# A nanobody against a bacterial phosphotransferase, swap by swap

Our target is a bacterial phosphotransferase: MEEERSGKIIVHVDHDLADLIPGYLANRKKDIAAIKEALDKKDMATIRIIGHSMKGSGGGYGFESITDIGRIMEKAAKENNSEDIYLQMTRLDDYLHRLDIVYE

Our starting nanobody, numbered sequentially along its chain: AVQLQASGGGFVQPGGSLRLSCAASGFTLSDFVMGWFRQAPGKEREFVSYIYMRLDLTYYADSVKGRFTISRDNSKNTVYLQMNSLRAEDTATYYCAKNVVDTDLTSPSSYKYWGQGTQVTVSS

Computed backbone of the complex, before any changes:
């Protein structure tokens, strides 16, 4: 469950997943770069695939916002809606920047 | 305190160019969204462009795409709007703004801090 406190987004994650989190988050940063490149090439298929992947993976770690971003990103790619894609890129970057993980 | 000061407006003929500047103080640009908006007499304030600083991600209204370029100089804590191929319909007071909400970056309601406007007049 995500909660906001002092400008941070607090997520409680099972301690057993701790080793997986840095790699998972690094891949989301790579996703931002890949989406930016795909927009420059008007490659909506790549953006749809990335959105679908984020939609499917965020919930397993408790990153509800990543799931929501992925869902909207996938829909925006299917609709050729670049404005929503740009917005979801900024949401994702801001989320990753403000994320504060507490292992339990 | 957050302050934004827009400047660089003026009179120009159709087809001409101007560069607007938005000097920021009270915060460092590197982690925020800055936007340019404009308002013609009798009209609502409308979106022109924004830049998301951390990603250097720029976005433009359809009416200015290809003619306007938003940029920044972090060493001067300043955002710019380069306006080329100006048209009569670009005549407006131009405002720069700093966001606080990321839900609709093309809406004025997503921006809390606003500079004073600078007038751009495009006329023969």
């Amino acid at each position: 469950m995500e909660e906001e406190r002092s400008g941070k987004i607090i997520v409680h994650v099972d301690h057993d997943l701790a080793d997986l989190i840095p790699g998972y988050l690094a891949n989301r940063k790579k996703d931002i770069a890949a989406i930016k490149e795909a927009l420059d090439k008007k490659d909506m298929a790549t953006i749809r695939i990335i959105g679908h992947s984020m939609k499917g993976s965020g919930g397993g770690y408790g990153f509800e916002s990543i799931t929501d971003i992925g869902r909207i990103m996938e829909k925006a790619a299917k609709e050729n809606n670049s404005e929503d894609i740009y917005l979801q890129m900024t949401r994702l970057d801001d989320y990753l920047h403000r994320l504060d993980i507490v292992y339990e | 305190a957050v302050q934004l000061q827009a400047s660089g407006g003026g009179f120009v003929q159709p087809g001409g160019s101007l560069r607007l500047s938005c000097a920021a103080s009270g915060f460092t640009l590197s982690d925020f969204v800055m936007g340019w908006f404009r308002q013609a007499p009798g009209k609502e304030r409308e979106f022109v462009s924004y830049i998301y600083m951390r990603l250097d991600l720029t976005y433009y209204a359809d009416s200015v795409k290809g003619r306007f370029t938003i940029s920044r100089d972090n060493s001067k804590n300043t955002v710019y709007l380069q306006m080329n191929s100006l048209r009569a319909e670009d005549t407006a007071t131009y405002y720069c703004a700093k966001n606080v909400v990321d839900t609709d970056l093309t809406s004025p309601s997503s921006y809390k801090y606003w500079g004073q406007g600078t007038q751009v007049t495009v006329s023969s």

Nothing here is measured: every structure and every effect on binding is a computational prediction.

## The CDR2 face

With p.Tyr50Leu, the binder is expected to bind less tightly than the starting design, which is our running best. The binder's Tyr50 only grazes the target's Tyr86 and Leu87, yet with leucine there, the complex cannot be modelled with confidence. So light a contact hardly explains the loss. Perhaps the ring also supports the nanobody's own binding surface in a way that a smaller, branched side chain cannot.

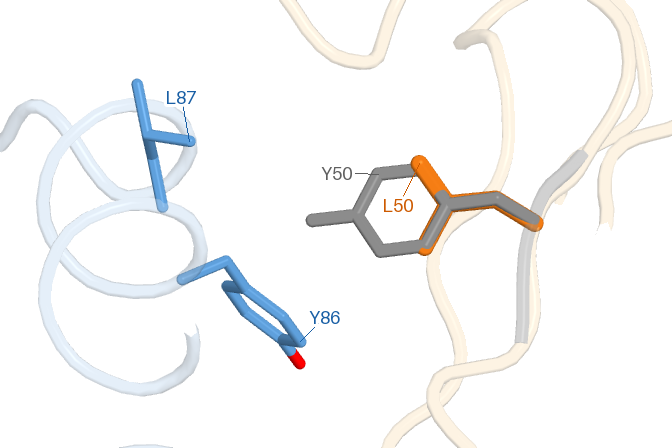
The p.Tyr50Leu variant is laid onto the earlier pose, with the old side chain in gray, the new one in orange and the target's Tyr86 and Leu87 in blue. Throughout, dashed lines are the polar contacts of just the one model drawn; the text follows the consensus of the predictions, so the two can differ.

Adding p.Leu55Met to the binder should make binding much weaker. Leu55 rests against the target's Ile32 and Asp93, and its backbone forms a hydrogen bond with the target's Lys36. The methionine variant has no reliable placement. Both side chains are hydrophobic, so we might infer that shape matters here: methionine is longer, unbranched and more flexible.

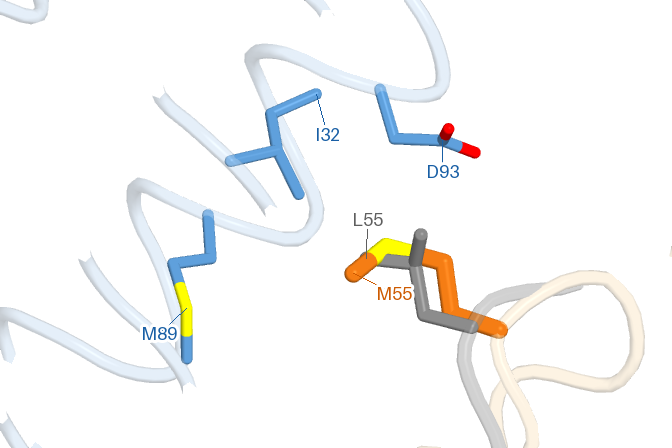
The p.Leu55Met swap is shown with the target's Ile32, Met89 and Asp93.

The interaction made by the p.Leu55Lys variant is predicted to lose a great deal of strength against the running best. On paper, lysine could pair with the target's Asp93, but no trustworthy pose emerges. A likely difficulty is that the swap puts a charge where leucine meets the target's nonpolar Ile32, with the target's positive Lys36 also close by.

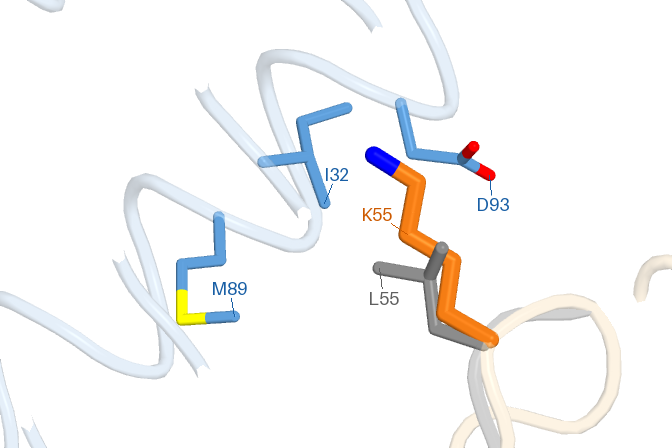
The p.Leu55Lys variant is laid onto the earlier pose beside the target's Ile32, Met89 and Asp93.

With p.Tyr59Asp, the binder is expected to bind far less tightly. Tyr59 lies against the target's Glu83 and Tyr86, and we cannot say with confidence where the variant sits. Aspartate removes a broad aromatic surface and brings a negative charge toward that glutamate. Either could hurt, and this design does not separate them.

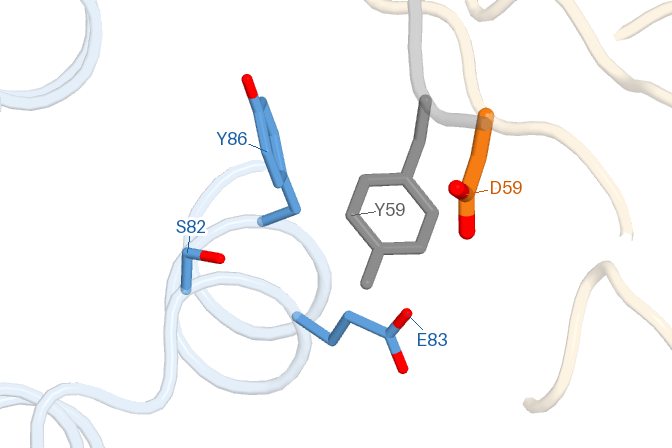
The p.Tyr59Asp swap appears with the target's Ser82, Glu83 and Tyr86.

Adding p.Tyr52Phe should, by prediction, make binding much weaker. Tyr52 packs against the target's Thr90 and Asp93, and forms hydrogen bonds to Asp93 and to the backbone of Asp94. Phenylalanine keeps the ring and lacks only the hydroxyl, yet the pose becomes uncertain. That suggests the hydroxyl's hydrogen bonding is a large part of what this position contributes.

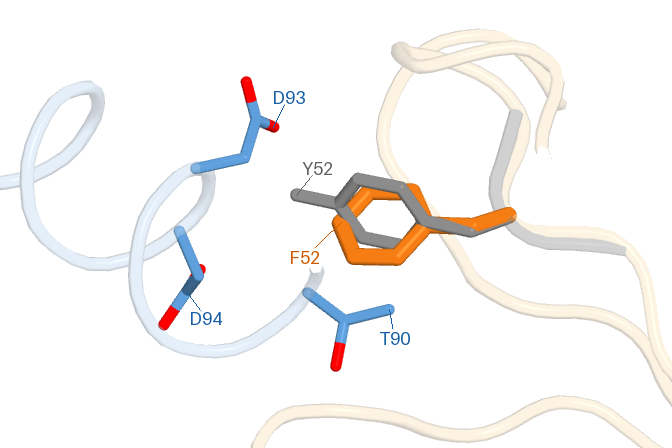
The p.Tyr52Phe variant is overlaid on the earlier pose with the target's Thr90, Asp93 and Asp94.

The modelled interaction of the p.Leu57Val variant loses strength against the running best. Leu57 nestles among the target's Lys36, Tyr86 and Met89. Valine is a carbon shorter and branches closer to the backbone, so it may fail to reach across this patch. Without a dependable pose for the variant, that remains an inference.

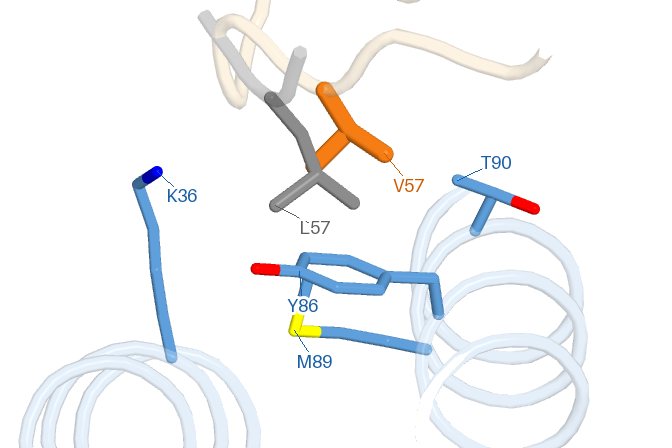
The p.Leu57Val swap is shown with the target's Lys36, Tyr86, Met89 and Thr90.

With p.Arg54Tyr, the binder is expected to bind much less tightly. Arg54 lies along the target's Asp93 and His97 and makes a salt bridge with the aspartate. The tyrosine variant cannot be placed reliably. A neutral ring has no way to replace that charge pairing, which is a plausible reason for the loss on such an acidic stretch of helix.

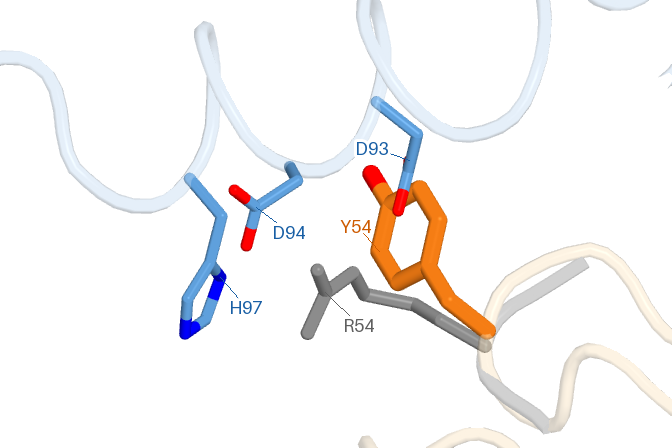
The p.Arg54Tyr variant is laid onto the earlier pose near the target's Asp93, Asp94 and His97.

Adding p.Tyr50Phe to the binder is predicted to make binding weaker. This time we keep the ring that brushes the target's Tyr86 and Leu87, and still the model settles on no convincing pose. Since leucine also falls short, hydrophobic character alone seems insufficient. The hydroxyl may matter, although the contacts with the target do not show why.

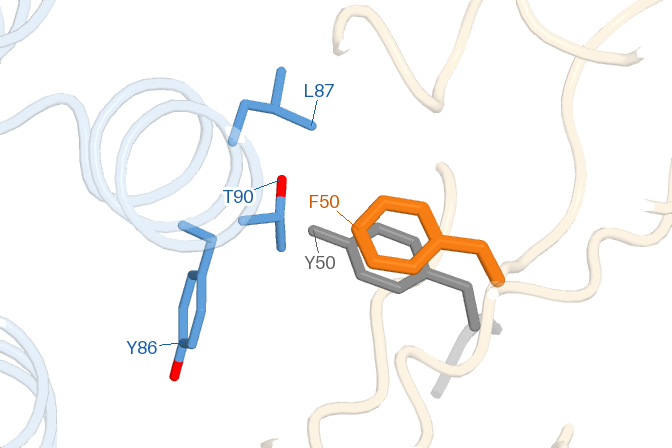
The p.Tyr50Phe swap appears beside the target's Tyr86, Leu87 and Thr90.

## Around the rim of the interface

The interaction made by the p.Thr106Ser variant is predicted to keep about the strength of the running best. In CDR3, Thr106 forms a hydrogen bond with the target's Glu83, and serine does the same, so threonine's methyl group looks dispensable. The binder's Arg54 also picks up a hydrogen bond to the target's His97, without a clear benefit. We stay with the starting design.

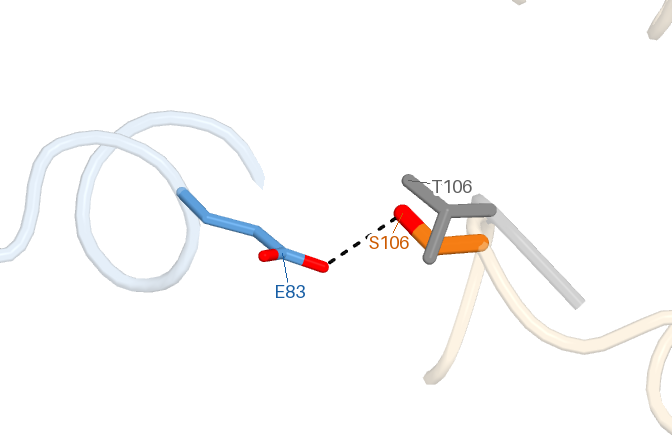
The p.Thr106Ser swap is shown with the target's Glu83.

With p.Thr58Leu, the binder is expected to bind about as tightly as before. Threonine and leucine alike only skim the target's Tyr86, which suggests that this CDR2 side chain has little to do at the interface. Elsewhere, the binder's Arg54 gains a hydrogen bond to the target's His97, and its Val101 meets the target's Thr90. These bring no clear advantage, and we leave the swap behind.

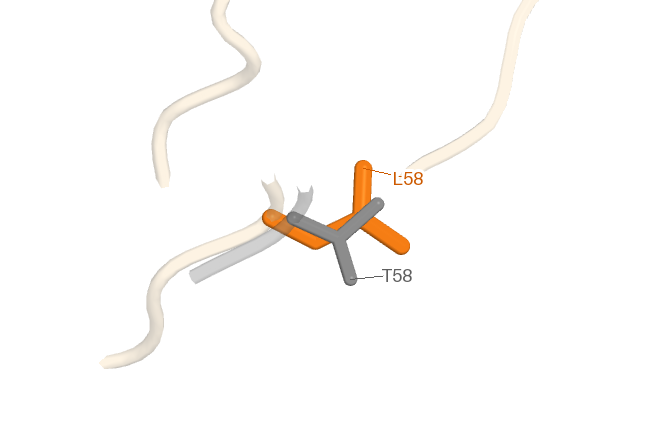
The p.Thr58Leu swap is shown with no target residue close enough to draw.

Adding p.Phe32Ala to the binder should make the predicted binding tighter. Neither phenylalanine nor alanine at this CDR1 position keeps any steady contact with the target, so the contacts do not explain the gain. Removing a bulky ring might let the neighboring loops settle differently, but that is conjecture. This design becomes the running best, and we carry Ala32 forward.

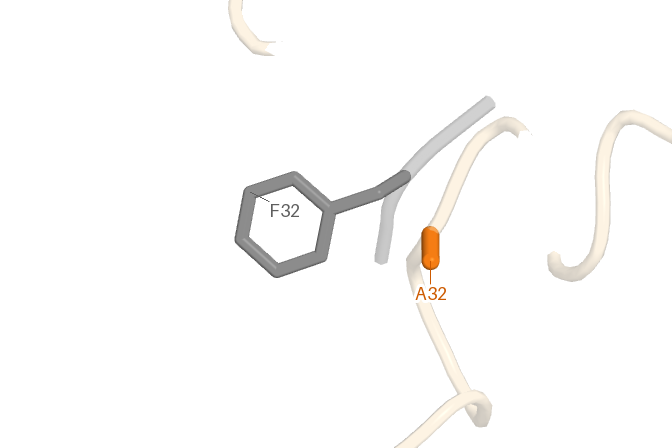
The p.Phe32Ala swap appears with no target residue within drawing distance.

The interaction made by the p.Tyr50Met variant is computed to lose much strength against this new running best. Here Tyr50 lightly touches the target's Tyr86, Leu87 and Thr90, while methionine leaves the pose in doubt. Leucine, phenylalanine and methionine all do worse, so tyrosine probably has a structural role that its faint contacts understate.

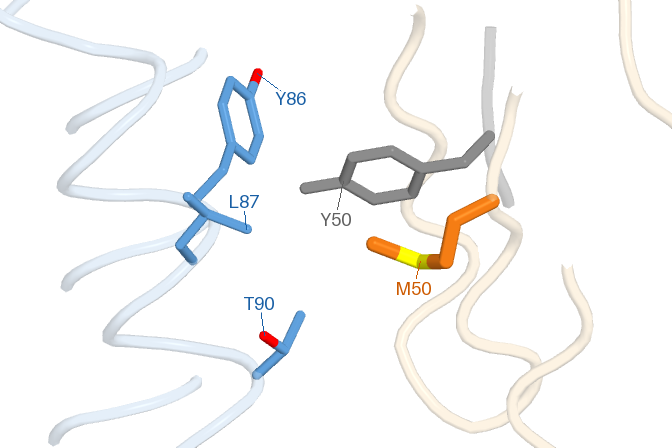
The p.Tyr50Met swap is shown with the target's Tyr86, Leu87 and Thr90.

With p.Asp31Ser, the binder is expected to bind roughly as tightly as the running best. Neither residue holds a lasting contact with the target from this spot in CDR1. Shedding a negative charge apparently does little when the side chain is away from the target's surface, and we keep Asp31.

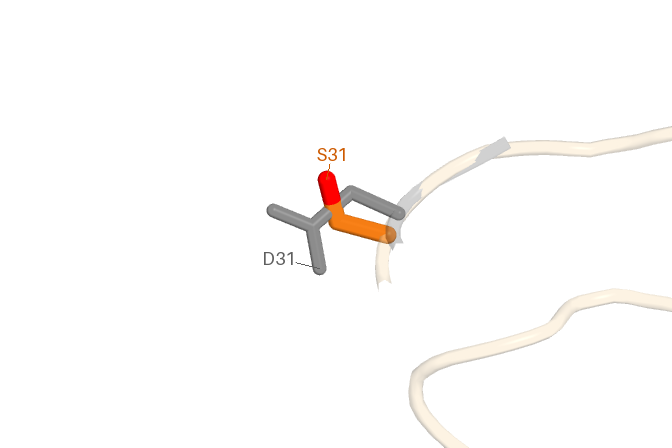
The p.Asp31Ser swap is shown with no target residue near enough to include.

## CDR3 and CDR2 along the target's helix

Adding p.Asp104Arg to the binder is predicted to make binding much tighter. In CDR3, Asp104 sits close to the target's Glu83, negative against negative. Arginine makes a salt bridge with that same glutamate, so the likely explanation is that a repulsion becomes an attraction.

Other contacts appear too. The binder's Val33 packs against the target's Arg5, its Asn99 forms a hydrogen bond with that arginine, and its Arg54 gains a salt bridge to the target's Asp94. The running best is now p.Phe32Ala/p.Asp104Arg.

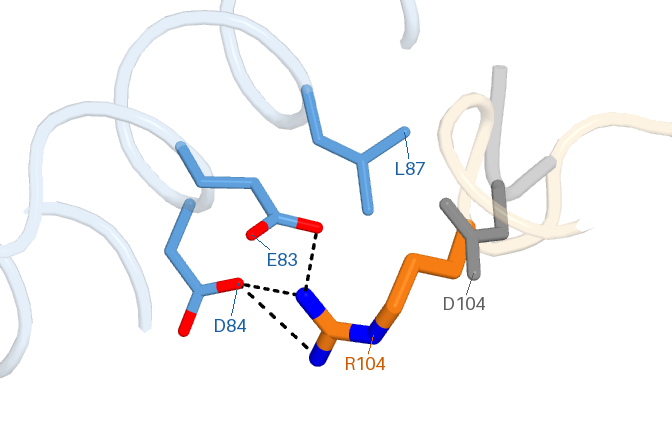
The p.Asp104Arg swap appears with the target's Glu83, Asp84 and Leu87.

The modelled interaction of the p.Leu105Trp variant loses a great deal of strength against the running best. Leu105 lies against the target's Leu87 and Thr90, whereas tryptophan keeps only Thr90. The binder's Val33 also parts from the target's Arg5, and its Val101 from the target's Glu3 and Glu4. The large ring seems to fit poorly, disturbing contacts as far away as the target's N-terminal loop.

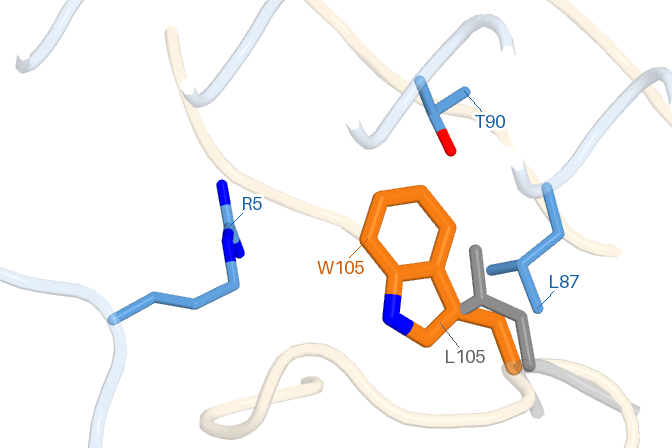
The p.Leu105Trp swap is shown with the target's Arg5, Leu87 and Thr90.

With p.Leu57Tyr, the binder is expected to bind far less tightly. Back in CDR2, leucine touches the target's Lys36, Tyr86 and Met89, but tyrosine retains only Tyr86, and the pose shifts. The binder's Leu55 leaves the target's Ile32 for Met89 and Thr90. Its Arg54 gives up the salt bridge to the target's Asp94 while packing against Asp93, and its Tyr59 loses the target's Tyr86. It looks as though making room for the ring displaces its neighbors.

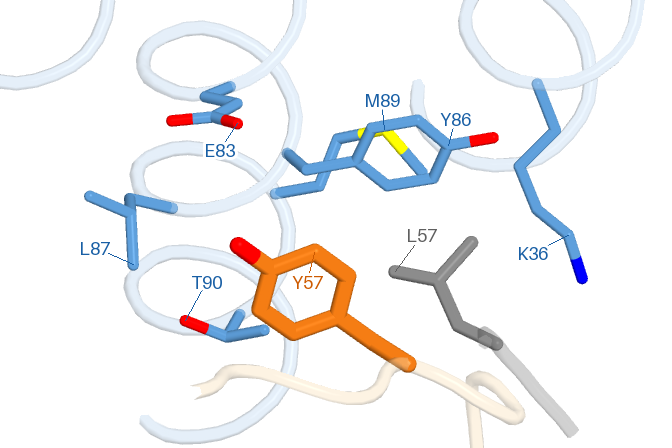
The p.Leu57Tyr swap appears among the target's Lys36, Glu83, Tyr86, Leu87, Met89 and Thr90.

Adding p.Thr58Met should make the computed binding little different. Methionine, like threonine, makes only glancing contact with the target's Tyr86, and the binder's Val33 loses its packing against the target's Arg5 at no clear cost. Together with the leucine design, this suggests that a larger hydrophobic side chain finds nothing useful here. Thr58 stays.

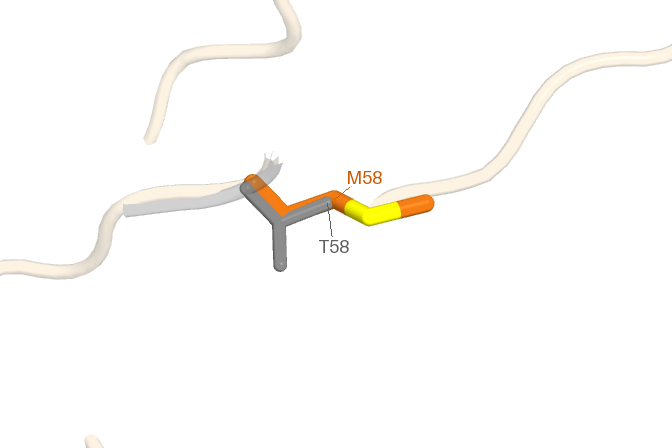
The p.Thr58Met swap is shown with no target residue close enough to draw.

The interaction made by the p.Leu57Trp variant is predicted to lose much strength against the running best. Tryptophan keeps leucine's contacts with the target's Lys36, Tyr86 and Met89, and adds Ile32. The binder's Asp102 even packs against the target's Arg91 and is no longer close to the like charge of Asp94. However, the backbone of the binder's Leu55 loses its hydrogen bond to the target's Lys36. Crowding by the ring may be responsible, though the contacts explain so large a loss only in part. Touching more of the target need not mean fitting it better.

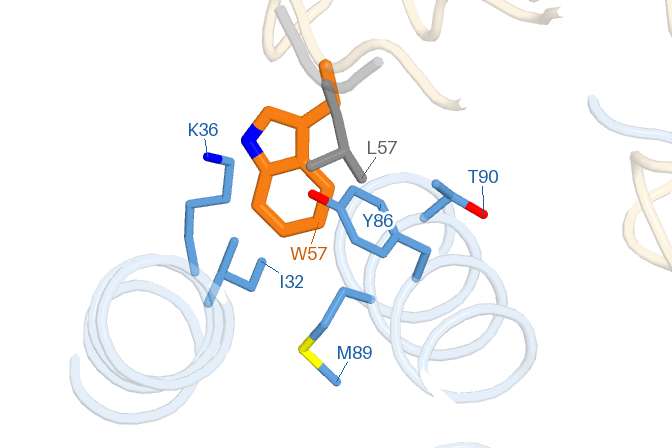
The p.Leu57Trp swap is shown with the target's Ile32, Lys36, Tyr86, Met89 and Thr90.

With p.Asp102Leu, the binder is expected to bind more tightly. In CDR3, Asp102 makes a backbone-to-backbone hydrogen bond with the target's Glu3, but holds its negative charge near the target's Glu3 and Asp94. Leucine gives up that bond and packs against the target's Arg5, Thr90, Arg91 and Asp94. Even charged side chains offer nonpolar carbons, so the gain plausibly combines new packing with relief from repulsion.

The surroundings adjust as well. The backbone of the binder's Asp31 gains a hydrogen bond to the target's Arg5, its Arg54 gains one to His97, and its Val100 meets Glu4. In exchange, the binder's Val33 and Leu57 lose their packing against the target's Arg5 and Lys36, respectively, and its Arg54 loses the salt bridge to Asp94. We keep this swap.

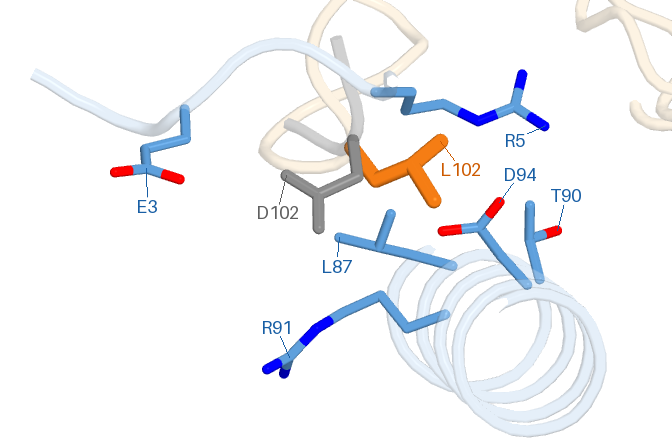
The p.Asp102Leu swap appears with the target's Glu3, Arg5, Leu87, Thr90, Arg91 and Asp94.

## The interface as a whole

The best design in this series is p.Phe32Ala/p.Asp102Leu/p.Asp104Arg. It is predicted to bind far more tightly than the start, and its interface is modelled with confidence.

Here is its sequence: AVQLQASGGGFVQPGGSLRLSCAASGFTLSDAVMGWFRQAPGKEREFVSYIYMRLDLTYYADSVKGRFTISRDNSKNTVYLQMNSLRAEDTATYYCAKNVVLTRLTSPSSYKYWGQGTQVTVSS

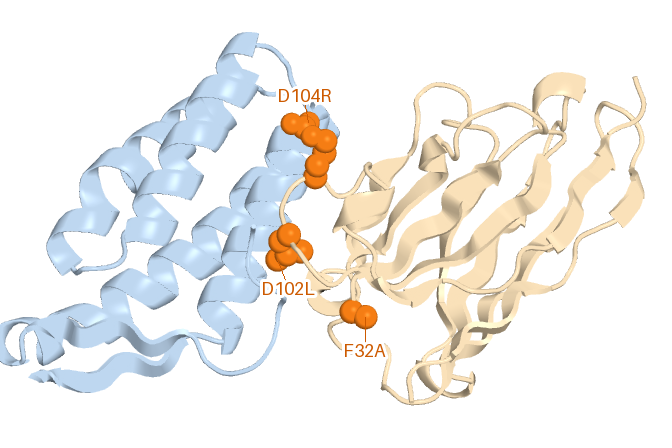
The whole final complex shows the target in pale blue and the binder in pale orange, with the side chains that differ from the start as orange spheres.

So what does this target want from a binder? In CDR2, the predictions favor Tyr52 with its hydroxyl and a positive Arg54, both engaging the target's Asp93. They favor leucine at binder position 55, against the target's Ile32, and at position 57, against its Tyr86 and Met89. They also favor the ring of the binder's Tyr59 beside the target's Glu83 and Tyr86, and tyrosine at binder position 50 despite its light touch.

In CDR3, the predictions favor a positive side chain at 104 and a small hydroxyl-bearing one at 106, both facing the target's Glu83. They favor leucine at 102, between the target's helix and its N-terminal loop, and at 105, against the target's Leu87. The binder's Val100, Val101 and Thr103 also lie along that loop, and its Lys112 makes a salt bridge with the target's Glu4, though no swap tests these. Away from the main contacts, alanine is preferred to phenylalanine at binder position 32, while the swaps at 31 and 58 make little difference.

The predictions argue against putting negative charges beside the target's acidic residues, removing the hydroxyls of the binder's Tyr50 and Tyr52, and placing methionine or lysine at 55. They also disfavor resizing leucines that already fit, whether down to valine at 57 or up to an aromatic ring at 57 or 105.